Editing a minibinder against a bacterial heme-binding protein

The target is a bacterial heme-binding protein with this sequence: MNLHTTFRTPLLALASIGVLAFAPEVGEAQLTMAQAQTAVDAAEAEAKANDWNLTILVADADGVPVYMRRMDGAPARTTDIASRKVHVVITTGGTSGAYGQALAAGTVDSIPGGIHYEGGLPILMNGELIGAMSASGARGSEDAQAVMAGLAAIGATGGN

The starting design is a 63-residue minibinder with three helices: STPDPNDPAAVIARIRELLQEFVDTDAGDYETTDAILAEIHRLRLLLPPEQAAEMDDEPSRIL

Structure prediction before any mutation:
Amino acid sequence: MNLHTTFRTPLLALASIGVLAFAPEVGEAQLTMAQAQTAVDAAEAEAKANDWNLTILVADADGVPVYMRRMDGAPARTTDIASRKVHVVITTGGTSGAYGQALAAGTVDSIPGGIHYEGGLPILMNGELIGAMSASGARGSEDAQAVMAGLAAIGATGGN
Amino acid sequence: STPDPNDPAAVIARIRELLQEFVDTDAGDYETTDAILAEIHRLRLLLPPEQAAEMDDEPSRIL
């Protein structure tokens, strides 16, 4: 699981200085509000192009909501549904759709409070999980399609 | 209330009823909505694989 604090990597030594102590601090990749809004804008654009009315949620690596947009016409219930898809993503590290298939195959148990249906994806940046993104309001595959457009807009991927 | 497990059409009809109950239930009632979703999952397991796959799209349109 991702930590909010810093990690250290040794890199270079000027002879006597001890590079371990002075490795540049690599900030943990952190989802920003600007990234969340950009991803949601792109997901909404995809939804509008297909006449879907979605609730779109971006959460951080701890599953804490960062930004949610409920489009006009998306039922209010979709806000809780989008949150429950994020819960599955953060709990498992995979997509809510993949977990739903495993649940349907009888190989895993349901996650309490989760919605184990397609539409929630991890936000992976350079292979690092920095958050989760989900949508609800259309078919699960269509929800996931909108989310993938959002991830692409910020240079992220959604795992598999 | 319990559909004939050997009648896929009855199982599907019951899943659709439960999806409507989910929609009609207060979203903050996690106990009730979790129970509805668990029953939908159980019923989905009774379906032949092809019908189960097609039925997955139906809950997804609500969820």

All structures and outcomes here are model predictions, and experiments might show something different. Residues numbered up to 63 are the binder's, and every higher number is the target's.

The binder's first helix and the loop after it lie against target Arg77, Asp80 and Ile81. Its second helix runs past target Arg84, Ile115, Leu103 and Ala104, and its third meets Tyr117, Arg139 and Gly140. The terminal Leu63 sits among target Ile81, Ile115 and Tyr117. Each trial edits the running best, initially this design, and is compared with it.

Trial 1. Q: Loop residue Asp26 has no lasting contact with the target. Can I order Asp26Thr without worrying about losing binding? A: Yes, predicted binding improves, and the edit is carried forward. Thr26 makes no lasting contact either, but the backbone of binder Ile62 gains a hydrogen bond to target Arg77. The benefit may be indirect, perhaps through the shape of the loop.

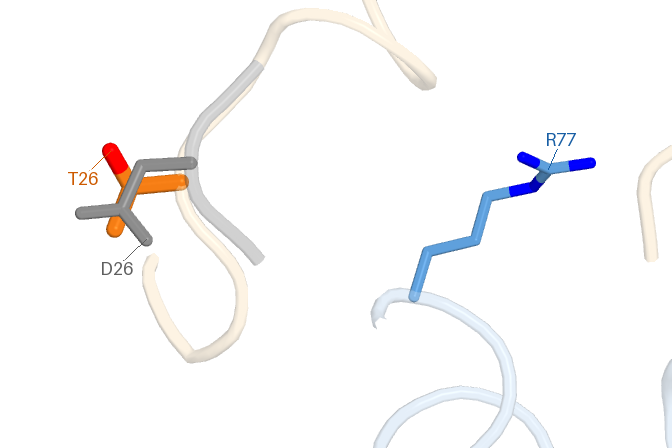
Asp26Thr near target Arg77, with the old side chain in gray, the new one in orange and target residues in blue. Each close-up shows one of several predicted models, with close polar atoms joined by dashes; the text counts only contacts that most of the models share.

Trial 2. Q: Ala10, in the first helix, is off the interface. Tyr30, in the second, hydrogen-bonds to target Asp80 and rests against it and Arg84. Would you expect Ala10Asp + Tyr30Arg to help the binder engage? A: Yes, the model predicts that it helps, and both edits are kept. Arg30 forms a salt bridge with Asp80 while lying against the like-charged Arg84, and binder Ser60 regains a backbone hydrogen bond with Gly140. Asp10 stays off the interface. Charge pairing is a plausible contributor, but neither edit is tested alone.

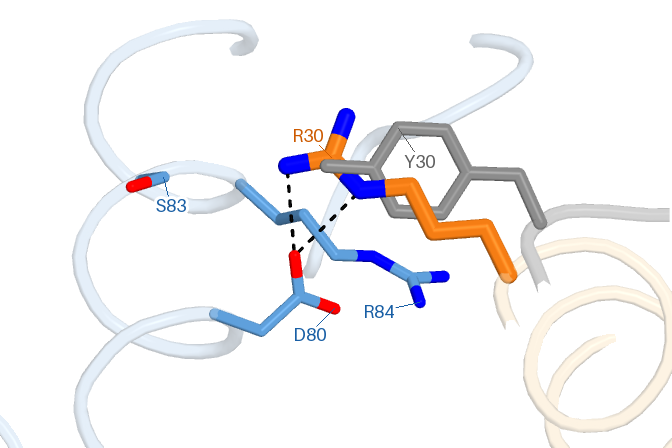
Tyr30Arg with target Asp80, Ser83 and Arg84.

Trial 3. Q: Loop residue Ala27 grazes target Arg77, and Leu45, in the second helix, grazes Leu103 and Ala104. Is the effect of Ala27Val + Leu45Pro on affinity positive, negative or null? A: Positive, as predicted, and both edits join the running best. Val27 nestles against Ala76 and Arg77, while Pro45 has no lasting contact. The larger, branched valine may fill space that alanine leaves open, though proline could also matter by reshaping its helix.

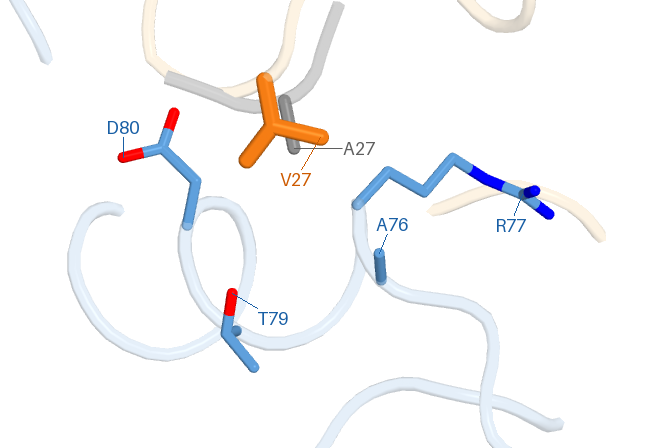
Ala27Val with target Ala76, Arg77, Thr79 and Asp80.

Trial 4. Q: Arg30 pairs with target Asp80 and touches Arg84, while Arg61, in the third helix, lies against Arg139. Can I order Arg30Phe + Arg61Ile without risking binding? A: No, predicted binding drops sharply. Phe30 touches Asp80 without a salt bridge, and Ile61 leaves the target. The binder shifts, breaking the links from Asp57 to Arg139, Pro59 to Tyr117 and Asp34 to the Gly113 backbone. Either lost arginine could be responsible.

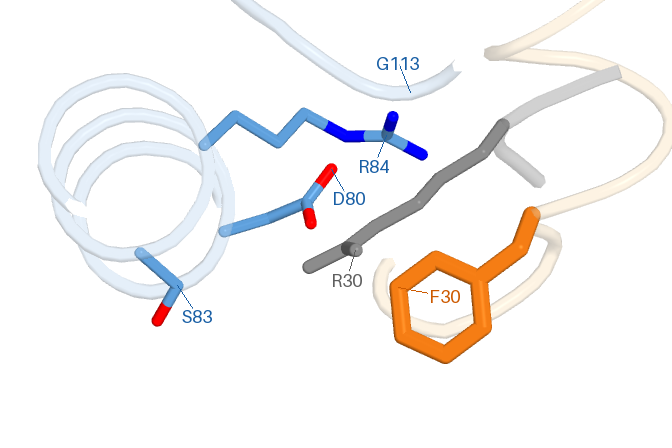
Arg30Phe with target Asp80, Ser83, Arg84 and Gly113.

Trial 5. Q: Asp57, in the third helix, forms a salt bridge with target Arg139. Would you expect Asp57Thr to help engagement? A: No, it is predicted to hinder it. Thr57 only brushes Arg139, and the missing negative charge is the likely cause. The second helix also rearranges its contacts: Leu37 meets target Arg84 and His41 meets Ser110 and His116, while Asp34 loses its hydrogen bond to Gly113.

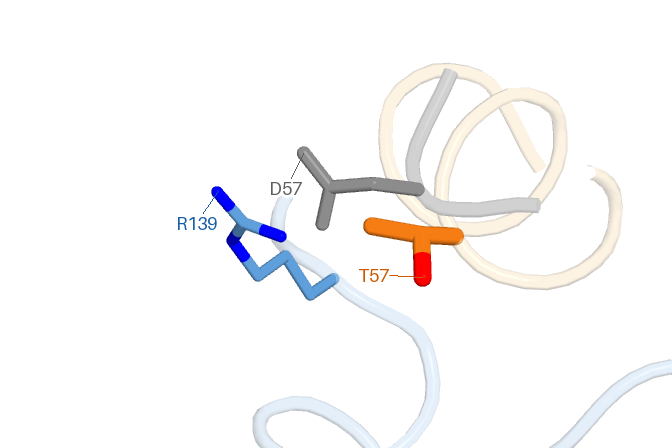
Asp57Thr with target Arg139.

Trial 6. Q: Leu37, in the second helix, rests on target Ile115. Ser60, in the third, hydrogen-bonds to the Gly140 backbone through both its side chain and its backbone. Is the effect of Leu37Ile + Ser60Gly positive, negative or null? A: Strongly negative for computed affinity. Ile37 still touches Ile115 and adds Arg84, while Gly60 keeps only the backbone bond. Losing the serine hydroxyl and adding flexibility may loosen the third helix, but the branching of isoleucine could share the blame.

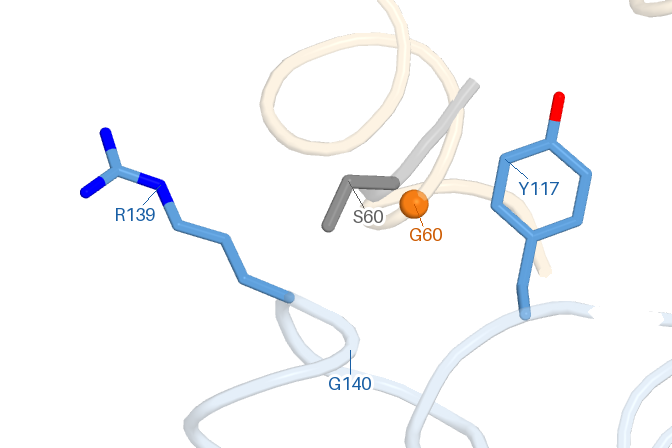
Ser60Gly with target Tyr117, Arg139 and Gly140.

Trial 7. Q: Loop residue Gly28 skims target Asp80. Leu63 sits among Ile81, Ile115 and Tyr117, with its backbone hydrogen-bonded to Lys85 and Ser136. Can I order Gly28Asn + Leu63Asp without losing binding? A: No, binding is expected to fall steeply. Neither new residue holds a contact, and the binder moves. A charged aspartate probably suits leucine's hydrophobic pocket poorly, and replacing glycine may also strain the loop.

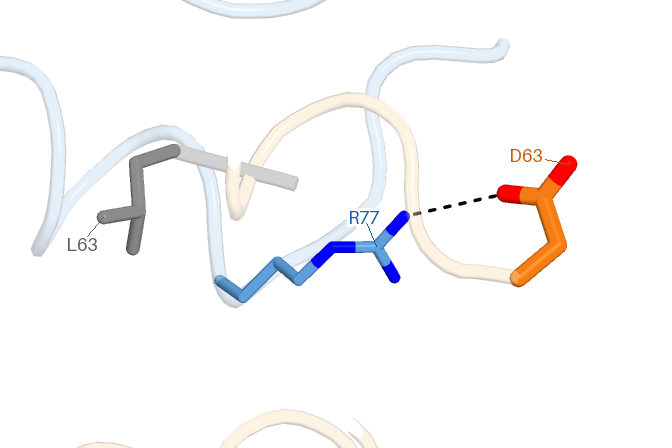
Leu63Asp with target Arg77, the earlier binder overlaid on the variant's pose.

Trial 8. Q: Phe22, in the first helix, lies against target Ile81 and Ile115, which Leu63 also touches. Would you expect Phe22Tyr + Leu63Val to help engagement? A: No, the model has it much weaker. Tyr22 keeps Ile81 and hydrogen-bonds to Asp80 but loses Ile115. Val63 only grazes Ile81, its backbone bonds are gone, and the binder shifts. Valine may be too short for the pocket, although both edits disturb the same hydrophobic patch.

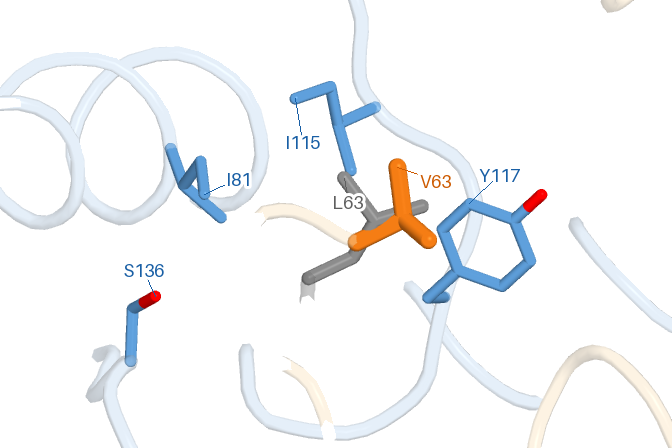
Leu63Val with target Ile81, Ile115, Tyr117 and Ser136.

Trial 9. Q: Arg30 pairs with target Asp80 and lies beside Arg84. Is the effect of Arg30Gln on affinity positive, negative or null? A: About null in the prediction, so the running best keeps arginine. Gln30 touches Gly113 instead. The salt bridge therefore seems dispensable, perhaps because removing the charge also relieves repulsion from Arg84. This cautions against crediting that bridge alone in trial 2.

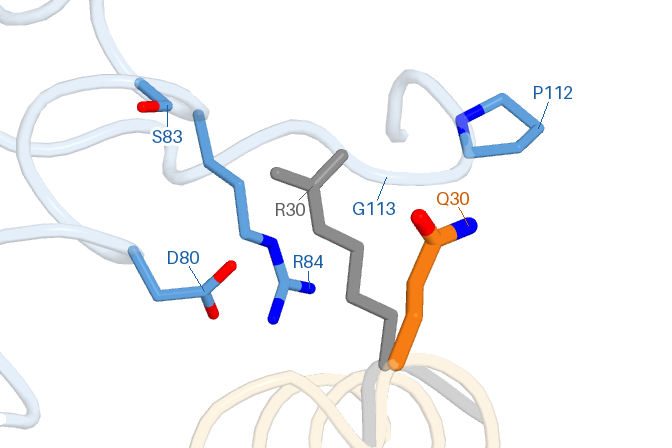
Arg30Gln with target Asp80, Ser83, Arg84, Pro112 and Gly113.

Trial 10. Q: Phe22 contacts target Ile81 and Ile115, and Val27 contacts Ala76 and Arg77. Can I order Phe22Leu + Val27Ala without worrying about binding? A: No, a large loss is predicted. Leu22 has no lasting contact, Ala27 keeps only Ala76, and binder Thr33 loses its hydrogen bond to Arg84. Both side chains shrink, so poorer hydrophobic packing is a reasonable explanation, with the share of each unknown.

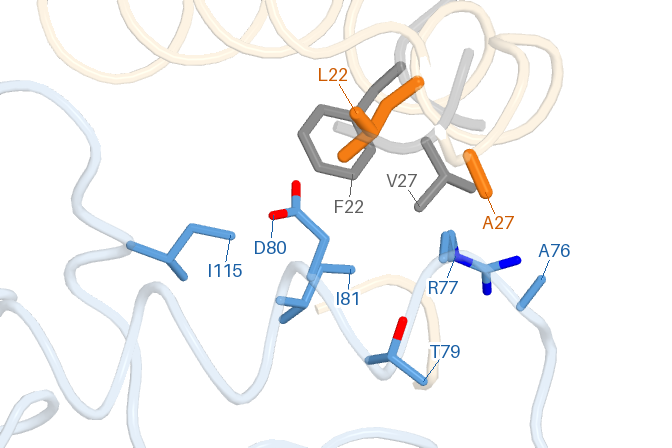
Phe22Leu + Val27Ala with target Ala76, Arg77, Thr79, Asp80, Ile81 and Ile115.

Trial 11. Q: Phe22 covers target Ile81 and Ile115, and Ser60 hydrogen-bonds to Gly140. Would you expect Phe22Tyr + Ser60Asn to help? A: No, modelled engagement weakens. Tyr22 touches Arg77 and Ile81 and bonds to Asp80, again leaving Ile115. Asn60 loses Gly140 and just brushes Ala138 and Arg139, and the salt bridges of Arg30 and Asp57 disappear. Asparagine may be too bulky to take serine's place, and tyrosine's hydroxyl may draw the ring out of position.

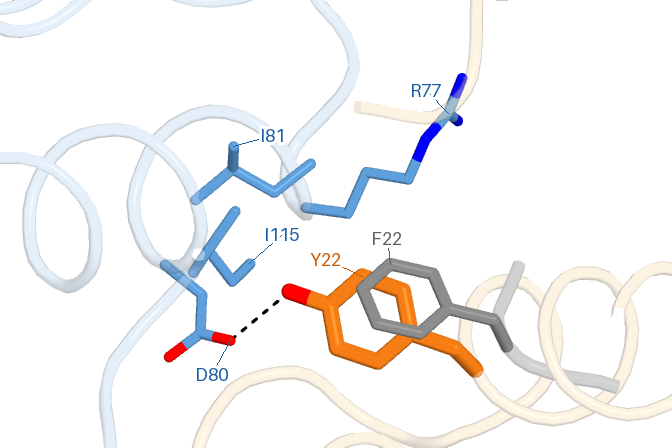
Phe22Tyr with target Arg77, Asp80, Ile81 and Ile115.

Trial 12. Q: Asp57 is paired with target Arg139. Is the effect of Asp57Gln positive, negative or null? A: Strongly negative for predicted affinity. Gln57 makes only glancing contact with Arg139, and the second helix rearranges as in trial 5. Two different neutral, polar replacements each lose ground on their own, which suggests that the negative charge matters here.

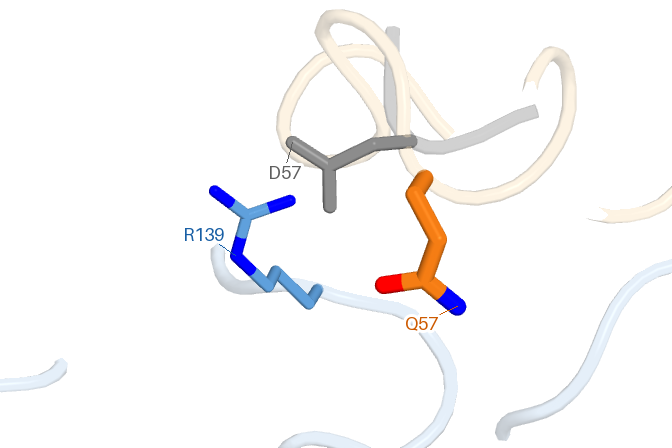
Asp57Gln with target Arg139.

Trial 13. Q: Arg42, in the second helix, is off the interface, and Pro59, in the third, rests against target Tyr117. Can I order Arg42Glu + Pro59Leu without losing binding? A: Yes, predicted binding holds about steady, though the edits are not carried forward. Neither new residue keeps a target contact, and Leu37 lets go of Ile115. These contacts appear expendable, unless the two edits offset each other.

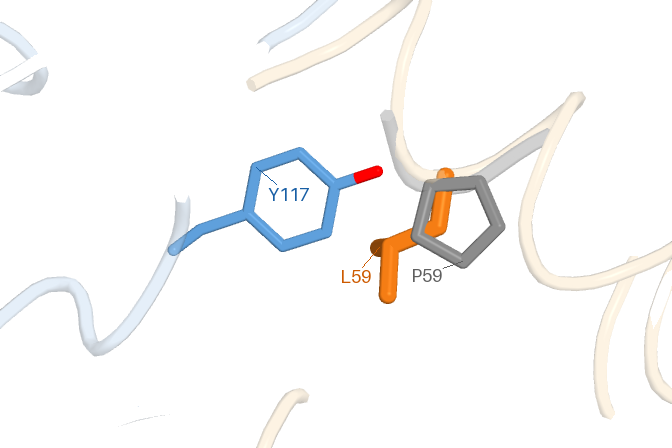
Pro59Leu with target Tyr117.

Trial 14. Q: Val27 touches target Ala76 and Arg77, and Leu63 occupies the pocket of Ile81, Ile115 and Tyr117. Would you expect Val27Glu + Leu63Phe to help engagement? A: No, it is computed to hinder it. Glu27 keeps Ala76 and hydrogen-bonds to the Arg77 backbone. Phe63 retains leucine's partners and backbone bonds, so the pocket can apparently admit a ring. The contacts do not clearly explain the loss, though an acid near target Asp80 could be unfavorable.

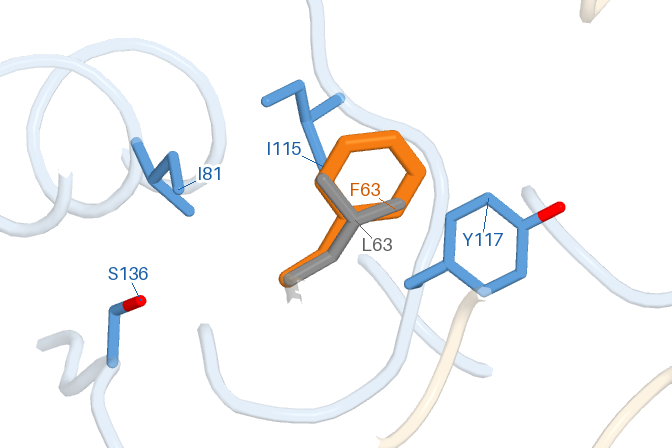
Leu63Phe with target Ile81, Ile115, Tyr117 and Ser136.

Trial 15. Q: Phe22 lies on target Ile81 and Ile115, and Thr33, in the second helix, hydrogen-bonds to Arg84. Is the effect of Phe22Tyr + Thr33Gln positive, negative or null? A: Negative, according to the model. Tyr22 touches Arg77 and Ile81, while Gln33 only skims Asp80 and Arg84. Tyrosine gives up Ile115 in every variant that carries it, which may be a shared cost, but the lost threonine bond could count too.

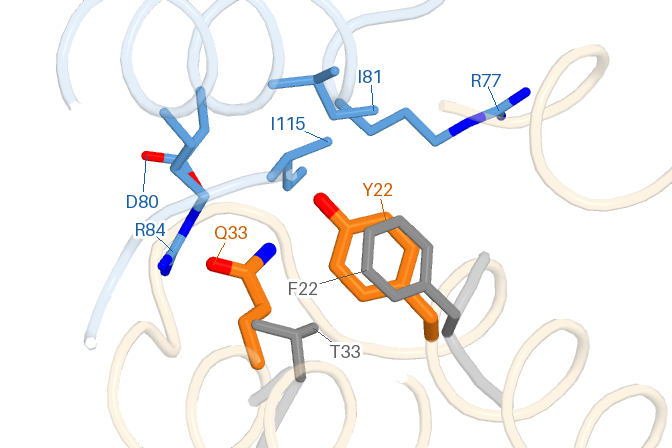
Phe22Tyr + Thr33Gln with target Arg77, Asp80, Ile81, Arg84 and Ile115.

Trial 16. Q: Phe22 sits on the target's two isoleucines, and Asp57 pairs with Arg139. Can I order Phe22Glu + Asp57Arg without risking binding? A: No, predicted binding is far poorer, and the model cannot place the binder reliably, so no new contacts can be read. Putting a charge on a hydrophobic patch and setting arginine opposite arginine are both plausible causes.

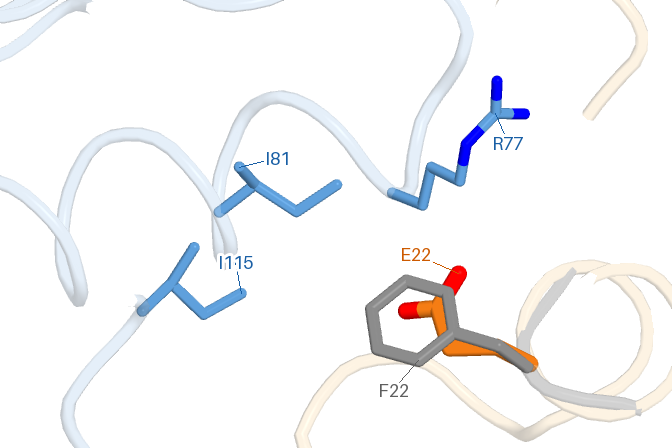
Phe22Glu with target Arg77, Ile81 and Ile115, the variant overlaid on the earlier design's pose.

Trial 17. Q: Arg61 lies against target Arg139 despite their like charges. Would you expect Arg61Lys to help engagement? A: No, it is predicted to hinder it. Lys61 still touches Arg139, so the local contacts do not explain the loss. Elsewhere, the hydrogen bonds from Ile62 to Arg77 and from Asp34 to Gly113 disappear. Arginine's flat guanidinium group can stack against another arginine, which may be something neither lysine nor isoleucine can replace.

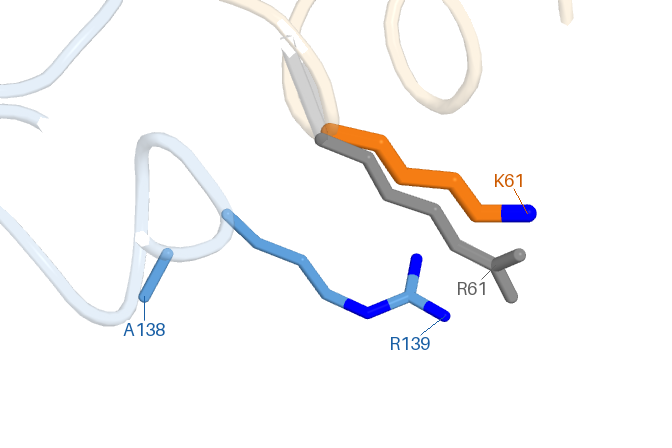
Arg61Lys with target Ala138 and Arg139.

Trial 18. Q: Val27 contacts target Ala76 and Arg77, and Leu63 lies among Ile81, Ile115 and Tyr117. Is the effect of Val27Leu + Leu63Asn positive, negative or null? A: Strongly negative for modelled affinity. Leu27 keeps valine's partners and adds Asp80. Asn63 retains the backbone bond to Ser136 but leaves the pocket for Gly137, Arg139 and Gly140. The binder shifts, and Asp57 loses its salt bridge. The emptied pocket is the likelier cause, although neither edit is isolated.

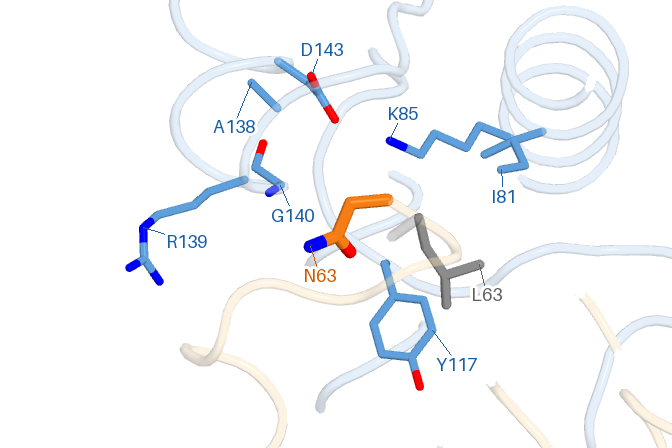
Leu63Asn with target Ile81, Lys85, Tyr117, Ala138, Arg139, Gly140 and Asp143.

The overall best design comes from trial 3 and carries Ala10Asp + Asp26Thr + Ala27Val + Tyr30Arg + Leu45Pro. Its predicted binding is far better than that of the start, and its interface is modelled with confidence.

Its sequence is: STPDPNDPADVIARIRELLQEFVDTTVGDRETTDAILAEIHRLRPLLPPEQAAEMDDEPSRIL

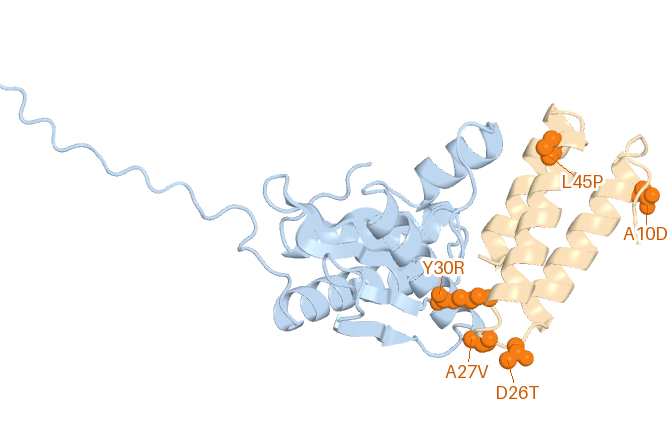
The whole final complex, with the target in pale blue, the binder in pale orange and side chains that differ from the start as orange spheres.

For this target, the predictions favor covering Ile81, Ile115 and Tyr117 with large hydrophobic side chains, here Phe22 and Leu63, with the terminal backbone bonded to Lys85 and Ser136. Variants with smaller or more polar residues at these positions all fare worse, though each carries a second edit. A modest hydrophobic residue such as Val27 seems to suit target Ala76 and Arg77.

The clearest single-edit evidence favors Asp57 and Arg61 beside target Arg139, and neutral Thr26 over aspartate in the binder's loop. Paired edits also support keeping the small hydroxyl residues Ser60, against Gly140, and Thr33, against Arg84. Position 30 accepts arginine or glutamine, and positions 42 and 59 appear tolerant.

The predictions argue against removing or reversing the charge at 57, putting charges on the hydrophobic patch, and treating lysine as a stand-in for Arg61. Asp34, which pairs with target Arg84, is never edited, but its hydrogen bond to Gly113 is missing from every weaker variant that can be placed. New contacts at Leu37 and His41 often accompany that loss, so added contacts alone are a poor guide to predicted binding.